Target, a DUF1330 domain-containing protein from Halioxenophilus aromaticivorans: MLHDLQKTQEMNNMTAYIIFTRENSIQDEKAMDQYSTMTRQAPKDPNLKPLVIYGDVRSLEGSTPDGVIILQFPDREKAESWYFSEDYQKAIPWRKKAADYRAFIVDGLG

Starting binder, a nanobody numbered sequentially along its chain: DVQLQASGGGSVQAGGSLRLSCVASQNWSDFYWMGWYRQVPGSQRERVALIGYDIIDYAGSVEGRFTISRDNAKNSIYLQMNNLKPEDSAVYYCRARSYRSYWGQGTQVTVSS

Predicted starting complex, target first:
């Protein structure tokens, strides 16, 4: 228990990013509208800093994602807190119905 | 549906100025960012200027000569184009970005030597 908590705190001292890639075209625009509305109406997280919000993508290798979002947080714990928040979790089913996304957290260098 | 109406194009001599306007049918707050692009026949659209999230970004070829601005009360963005060059001749498009893109009709800018 204590060792796991220390390990978690050490990892949480690094800046963290949540990266979303939309892999294919939007399959259900009404679901996407619902998702977008719910996320816009949710309370703003003061720790969330958007770095990329559907900027144009230039593929260098492999297939081109249909959209990319990159969100910065002070640490991994803050990133997880936002992702697992009640408001965001309620929106996820609409996002999954709307389009095929990958979502993951990656630690930065600080 | 979102409608964007661009205007203000025209013909000028090199060194002249033009101001483009783009009016959106929805509140600016419904978009993550807006901007101006331009296109000459046979080429892909080229980013000119973007505005959103307290960030303004310009293509290097226009920085210092072009200025993007917004008027939230009028749901509009503008592109002030100064010291125009023949290379700036193109159809200019405004764009608004949510989870997808919305494009206005183009407005022609022609700069003669």
């Amino acid at each position: 228990m204590l060792h796991d908590l220390q390990k978690t705190q050490e990892m949480n001292n690094m800046t963290a990013y949540i990266i979303f890639t939309r892999e294919n075209s939007i399959q259900d625009e009404k679901a996407m509208d619902q998702y977008s509305t719910m996320t816009r109406q949710a309370p703003k997280d003061p720790n969330l800093k958007p770095l990329v919000i559907y900027g144009d993508v230039r593929s260098l290798e492999g297939s081109t994602p249909d959209g990319v979002i990159i969100l910065q947080f002070p640490d991994r714990e803050k990133a997880e807190s936002w992702y697992f928040s009640e408001d965001y979790q309620k929106a996820i089913p609409w996002r999954k119905k709307a389009a095929d996304y990958r979502a993951f957290i990656v630690d930065g260098l600080g | 549906d979102v409608q964007l109406q661009a205007s203000g194009g025209g013909s000028v001599q090199a060194g002249g100025s033009l101001r483009l306007s783009c009016v959106a049918s929805q509140n600016w707050s419904d978009f993550y960012w807006m901007g101006w692009y331009r296109q000459v026949p046979g080429s892909q659209r080229e980013r000119v200027a973007l505005i959103g999230y307290d960030i303004i970004d310009y293509a290097g070829s226009v920085e210092g000569r072009f200025t993007i601005s917004r008027d939230n009360a009028k749901n509009s963005i503008y592109l002030q184009m100064n010291n125009l060059k023949p290379e700036d001749s193109a159809v200019y498009y405004c764009r608004a970005r949510s989870y997808r893109s919305y494009w206005g009709q183009g407005t022609q800018v022609t700069v003669s030597s």

The target site spans helices (Glu29, Met32, Asp33, Ser36, Thr39, Arg40), strands (Arg22, Pro50, Ile53, Asp66) and loops (Ile26, Tyr54, Asp56). All structures and outcomes here are a model's predictions, plausible but untested by experiment.

## Trial 1

What does S29D, in the binder's CDR1, do?

Result: The modelled interaction is essentially unchanged, so the starting sequence remains the working design. Like the serine, the aspartate only grazes the target's Arg40. The binder's neighbouring Asp30 gains a salt bridge to that arginine, with no evident benefit.

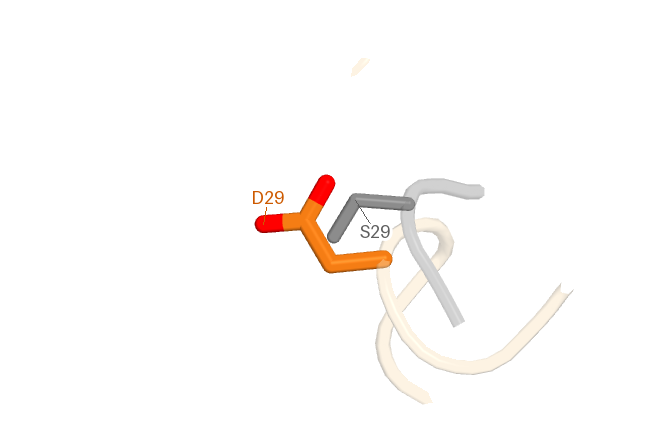
S29D, with no target residue near enough to draw; close-ups show old side chains in gray, new ones in orange and target residues in blue. Dashes in these pictures mark polar contacts in a single prediction; the text goes by what most predictions agree on, which may be fewer bonds.

## Trial 2

What happens with Y32F in CDR1 and R97K in CDR3?

Result: The modelled interaction gets weaker, and both mutations are dropped. Phe32 keeps the tyrosine's contacts with the target's Ile53 and Tyr54. Lys97 still lies against Tyr54 but loses the arginine's hydrogen bond to its backbone. That loss may outweigh relief from the like charge of the target's Arg22, though either mutation could be responsible.

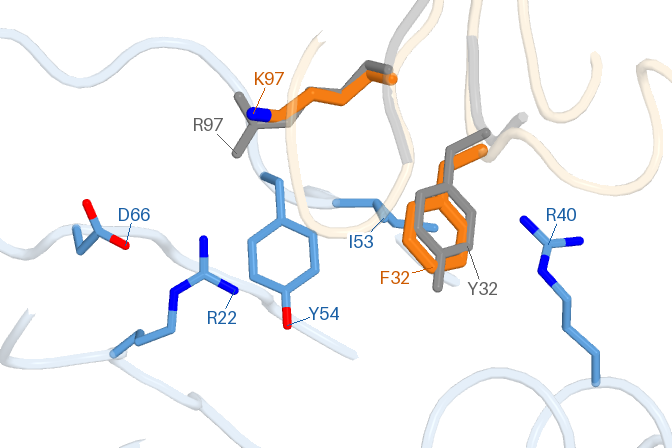
Y32F and R97K with the target's Arg22, Arg40, Ile53, Tyr54 and Asp66.

## Trial 3

How does the binder fare with Y53D in CDR2 and R95L in CDR3?

Result: It is far less likely to bind, by the model, and the pair is discarded. Tyr53 rests on the target's Pro50 and Ile53, a nonpolar patch ill suited to aspartate, and Arg95 forms a salt bridge with the target's Asp56. Neither replacement holds a contact. The binder's Arg97 takes over the bridge and its Ser29 backbone bonds to the target's Arg40, apparently without making up the loss.

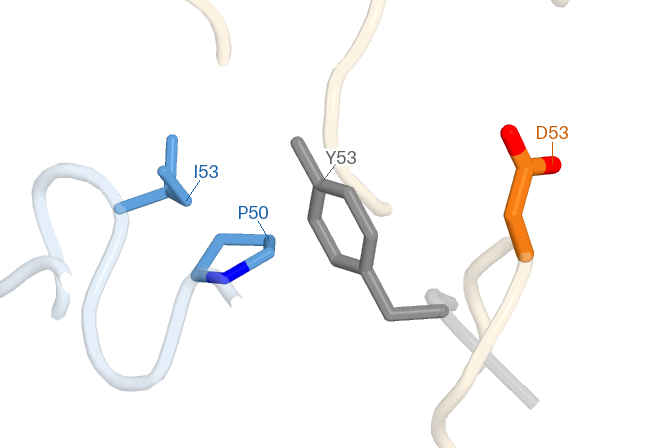
Y53D with the target's Pro50 and Ile53.

## Trial 4

What comes of R95N and Y99R, both in CDR3?

Result: This is expected to be a much weaker binder, and it is set aside. The model cannot place it reliably, so only the old contacts offer clues. Asparagine lacks the charge for Arg95's salt bridge. Tyr99 nestles among the target's Ile26, Met32, Asp33, Ser36 and Tyr54, a partly greasy surface that may suit arginine poorly.

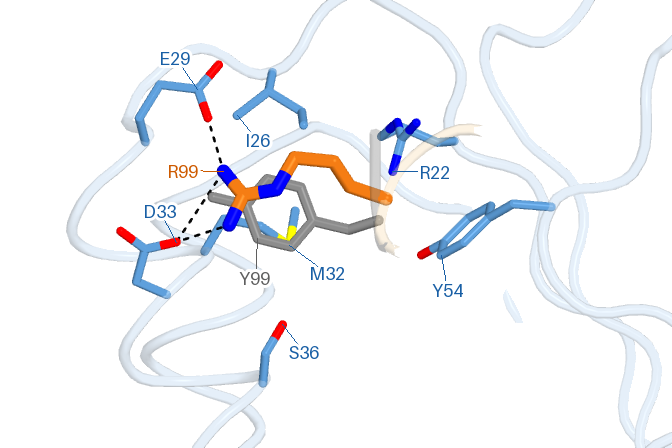
Y99R with target residues including Arg22, Ile26, Met32, Asp33 and Tyr54.

## Trial 5

What about Y53L in CDR2 with S98A in CDR3?

Result: The pair weakens the modelled interaction and is not kept. Ala98 brushes the target's Tyr54 just as serine does, while Leu53 loses hold of the target's Pro50 and Ile53. Since aspartate loses it too, the patch probably calls for the reach and flat face of a ring.

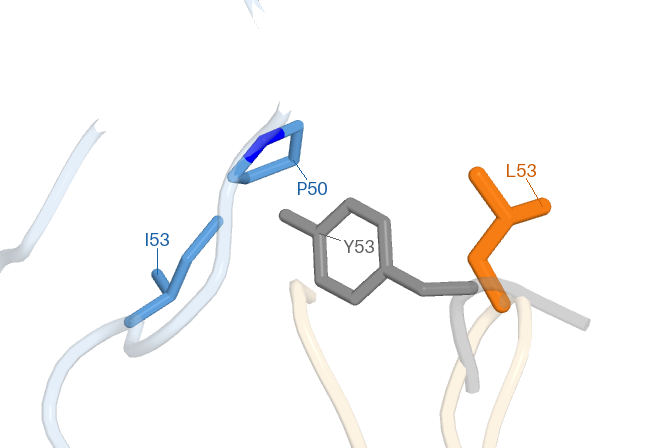
Y53L beside the target's Pro50 and Ile53.

## Trial 6

What does Y32H do on its own in CDR1?

Result: By the model, binding becomes less likely, so Tyr32 stays. Histidine still meets the target's Ile53 but no longer its Tyr54, and a new salt bridge from the binder's Asp30 to the target's Arg40 does not rescue it. The smaller, more polar ring seems to cover this surface less well.

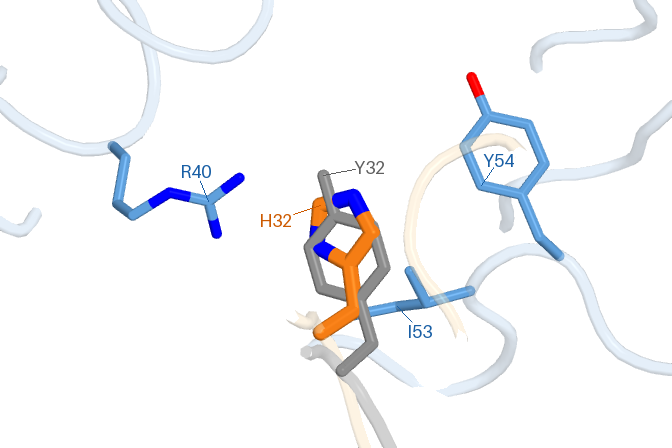
Y32H with the target's Arg40, Ile53 and Tyr54.

## Trial 7

How do S98H and Y99K affect CDR3?

Result: The modelled interaction gets much weaker, and neither is retained. No dependable binding arrangement emerges. Ser98 hardly touches the target, so suspicion falls on exchanging Tyr99's well-seated ring for a flexible, charged chain, although the bulkier histidine could contribute.

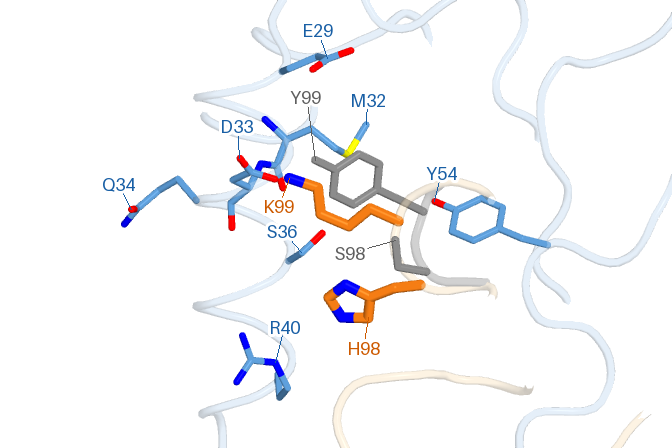
S98H and Y99K laid onto the earlier design's pose, with target residues including Met32, Asp33, Ser36 and Tyr54.

## Trial 8

What follows from D57T in CDR2 and S101D in CDR3?

Result: The modelled interaction gets stronger, and both mutations enter the working design. The contacts do not explain why. Binder position 57 stays clear of the target, and Asp101 brings a negative charge near the target's Asp56, where serine has no lasting contact. The binder's Asp30 gains its salt bridge to the target's Arg40, but that also appears in trials 1 and 6 without an improvement.

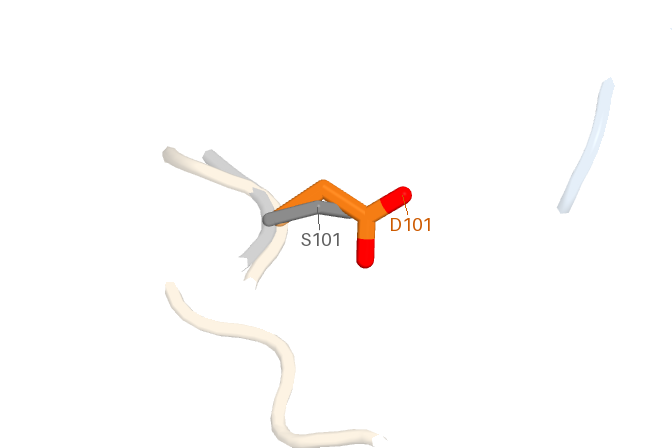
S101D, with no target residue close enough to be drawn.

## Trial 9

What is the effect of R97I and S98W in CDR3?

Result: A weaker binder is expected, and the working design stands. Trp98 reaches the target's Ser36 and Arg40, and the backbone of the binder's Phe31 bonds to Arg40. Ile97, however, only skims the target's Ile53 and Tyr54, giving up arginine's close fit and hydrogen bond. The added contacts may be worth less than those lost.

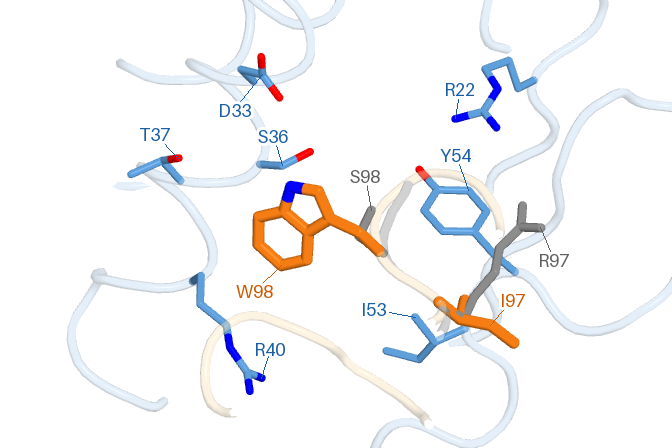
R97I and S98W with target residues including Ser36, Arg40, Ile53 and Tyr54.

## Trial 10

Do D30E in CDR1 and Y99F in CDR3 change anything?

Result: The binder is about as likely to bind, by the model, and neither is adopted. Glu30 loses the salt bridge to the target's Arg40. Phe99 keeps the backbone hydrogen bond to the target's Arg22 and rests against Ile26, Met32 and Asp33, but gives up Ser36, Tyr54 and the hydrogen bond to Asp33. Both the bridge and tyrosine's hydroxyl appear dispensable.

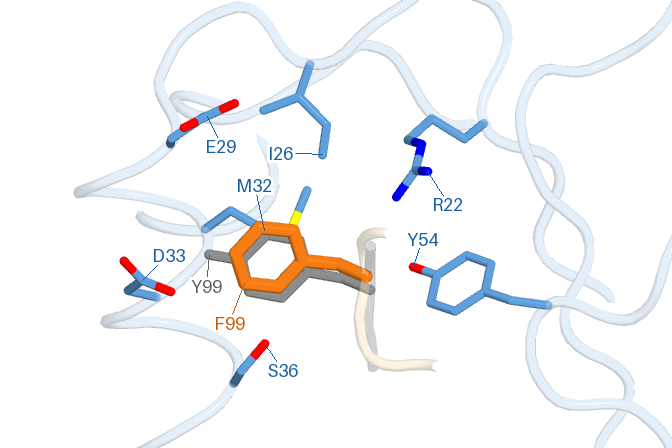
Y99F with target residues including Arg22, Ile26, Met32 and Asp33.

## Trial 11

What happens when CDR3 takes S98I and Y99I?

Result: Binding is far less likely, by the model, and both are rejected. The variant has no trustworthy placement on the target. Isoleucine is nonpolar like phenylalanine, so greasiness alone may not suffice at binder position 99. Two adjacent side chains that branch near the backbone could also distort the loop.

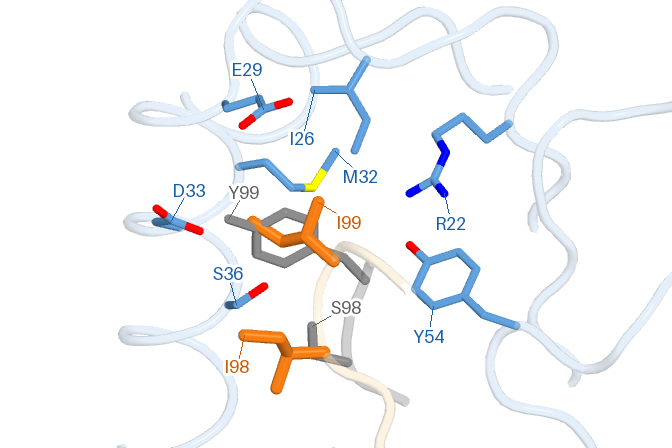
S98I and Y99I with target residues including Ile26, Met32, Ser36 and Tyr54.

## Trial 12

How does R100S, in CDR3, fare?

Result: The modelled interaction holds about level, and Arg100 remains. In the working design this arginine forms a salt bridge with the target's Glu29, whereas serine just grazes the target's Ile26. The bridge seems to add little, as is common for charge pairs exposed to water.

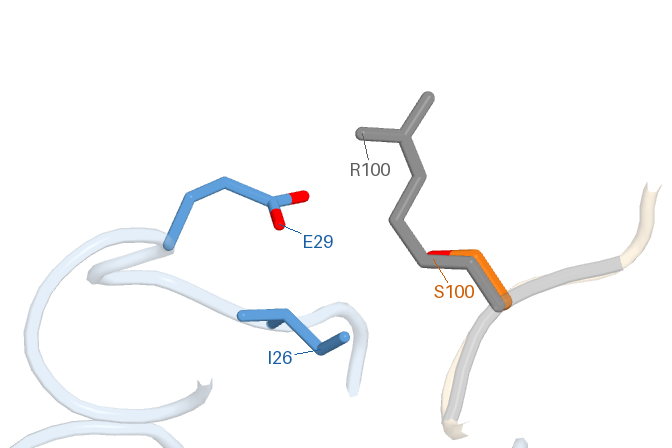
R100S with the target's Ile26 and Glu29.

## Trial 13

What do W28L in CDR1 and S98D in CDR3 bring?

Result: Expected binding is much the same, so the pair is not carried forward. Neither residue at binder position 28 engages the target, and Asp98 stays at the fringe of the target's Tyr54. The binder's Trp33 settles against the target's Ile53 and its Arg100 pairs with the target's Asp33, while the bridge from Asp30 to the target's Arg40 goes. These shifts may cancel.

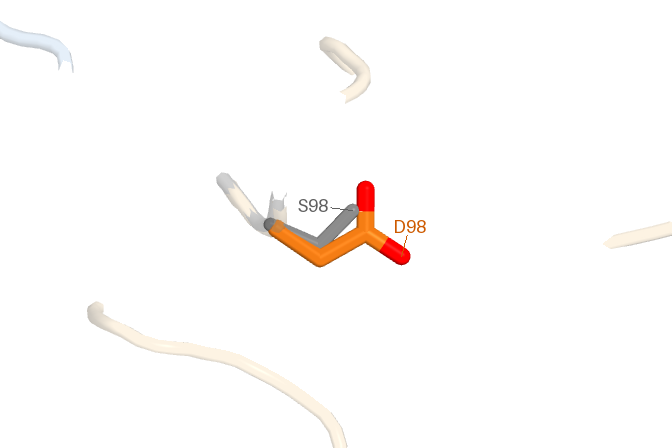
S98D, with no target residue within drawing range.

## Trial 14

What about D30T in CDR1 together with R97S in CDR3?

Result: The modelled interaction weakens sharply, and both are dropped. Thr30 loses the salt bridge to the target's Arg40, and Ser97 keeps only a glancing contact with the target's Tyr54. The binder's Ser29 and Tyr32 pick up Arg40, while its Tyr99 leaves the target's Ser36. Since trial 10 tolerates losing the same bridge, R97S is the likelier cause.

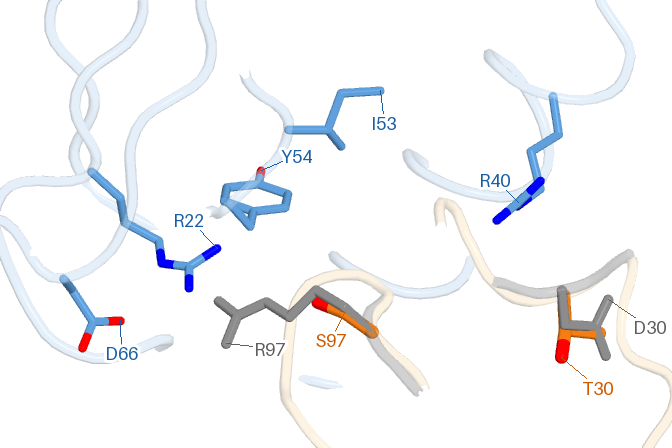
D30T and R97S with target residues including Arg22, Arg40 and Tyr54.

## Trial 15

How does CDR2 respond to G52A and I56P?

Result: The prediction hardly moves, and the working design stays as it is. Both mutations restrict the backbone, but neither binder position has a lasting contact with the target before or after, which probably explains the indifference.

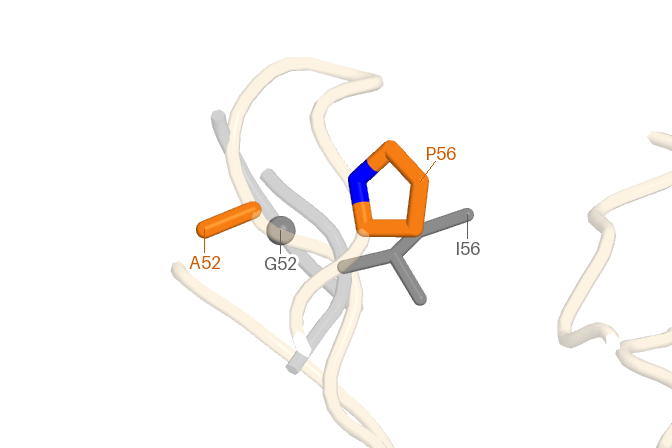
G52A and I56P, with no target residue near enough to show.

## Trial 16

What does R97G alone do in CDR3?

Result: The variant is expected to be a far weaker binder, so Arg97 stays. Glycine gives up both the contact with the target's Tyr54 and the hydrogen bond to its backbone. The binder's Tyr32 and Trp33 gain contacts with the target's Arg40 and Ile53, respectively, to little avail. This single mutation shows that Arg97 matters despite the nearby positive charge of the target's Arg22, perhaps partly because glycine loosens the loop.

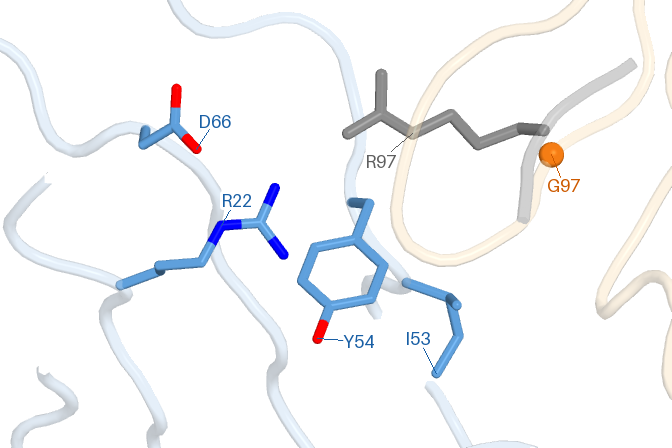
R97G with the target's Arg22, Ile53, Tyr54 and Asp66.

## Trial 17

What comes of Y32Q in CDR1 and R97H in CDR3?

Result: By the model, the binder is much less likely to bind, and the pair is discarded. Its position on the target becomes uncertain. Both original side chains lean on the target's Tyr54, and in the working design Tyr32 also touches the target's Ile53 and hydrogen-bonds to Ser36. Glutamine lacks the ring and histidine the reach, so Tyr54 plausibly loses both partners.

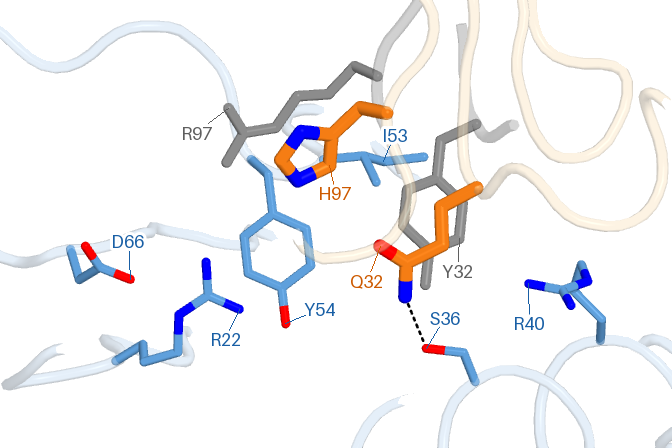
Y32Q and R97H with target residues including Ser36, Ile53 and Tyr54.

## Trial 18

What does Y99P alone do in CDR3?

Result: The modelled interaction gets stronger, and Pro99 joins the working design. Proline keeps the backbone hydrogen bond to the target's Arg22 and the contacts with Met32, Ser36 and Tyr54, while letting go of Ile26 and Asp33. The binder's Arg100 now forms a salt bridge with that Asp33, its Trp33 lies against the target's Ile53, and its Tyr37 regains a hydrogen bond to the target's Asp56. Proline's rigid ring may hold the loop in a fitting shape while still supplying a nonpolar surface.

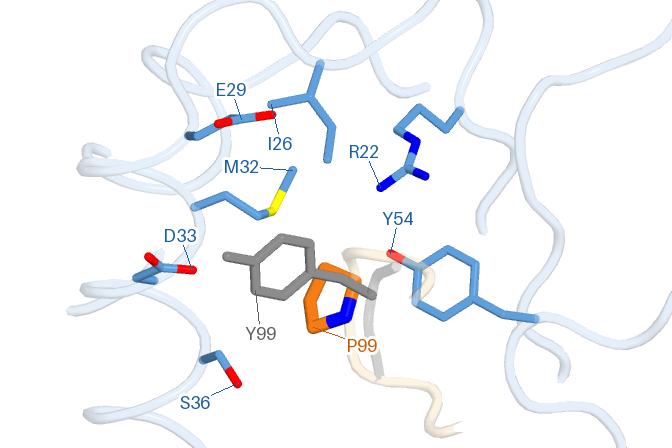
Y99P with target residues including Arg22, Met32, Asp33, Ser36 and Tyr54.

## Trial 19

What is the effect of W28L and M34V, both in CDR1?

Result: A stronger binder is expected, and both mutations are kept. Neither position engages the target before or after, so contacts offer no explanation, though a change in the loop's internal support is possible. W28L also appears in the neutral trial 13, but neither mutation is tested alone.

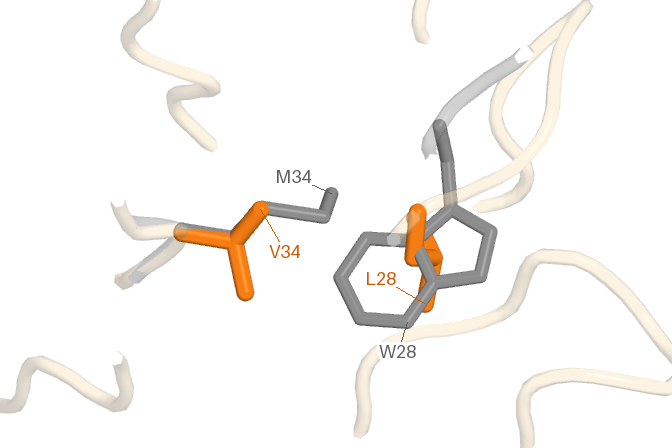
W28L and M34V, with no target residue close enough to appear.

## What the target wants

The best design overall carries W28L, M34V, D57T, Y99P and S101D. It has a confidently modelled interface and is expected to be a much stronger binder than the start.

Final sequence: DVQLQASGGGSVQAGGSLRLSCVASQNLSDFYWVGWYRQVPGSQRERVALIGYDIITYAGSVEGRFTISRDNAKNSIYLQMNNLKPEDSAVYYCRARSPRDYWGQGTQVTVSS

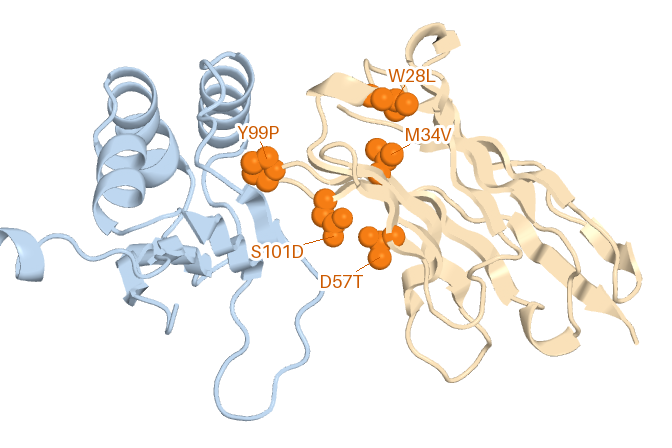
The whole final complex, with the target in pale blue, the binder in pale orange and side chains that differ from the start as orange spheres.

The predictions favor a binder that covers the target's Ile53 and Tyr54. Tyrosine at binder position 32 touches both, Trp33 bonds to the backbone of Ile53, and the long side chain of Arg97 lies along Tyr54. The binder's Tyr53 offers a ring to the target's Pro50 and Ile53, while its Arg95 and Tyr37 give the target's Asp56 a positive charge and a hydrogen bond. The support for Tyr53 and Arg95 comes only from paired mutations, and Trp33 and Tyr37 are untested.

At binder position 99, the predictions favor a ring against the target's Met32 and a backbone bond to its Arg22. Proline does best, with tyrosine and apparently phenylalanine also tolerated. The salt bridges from the binder's Asp30 and Arg100 look optional, and mutations away from the interface can help for reasons the contacts leave open.

The predictions argue against replacing Arg97, especially with a small residue, shrinking the rings at binder positions 32 and 53, or removing the charge at 95. Arginine, lysine and isoleucine at 99 also look best avoided, though each is tried only alongside another mutation.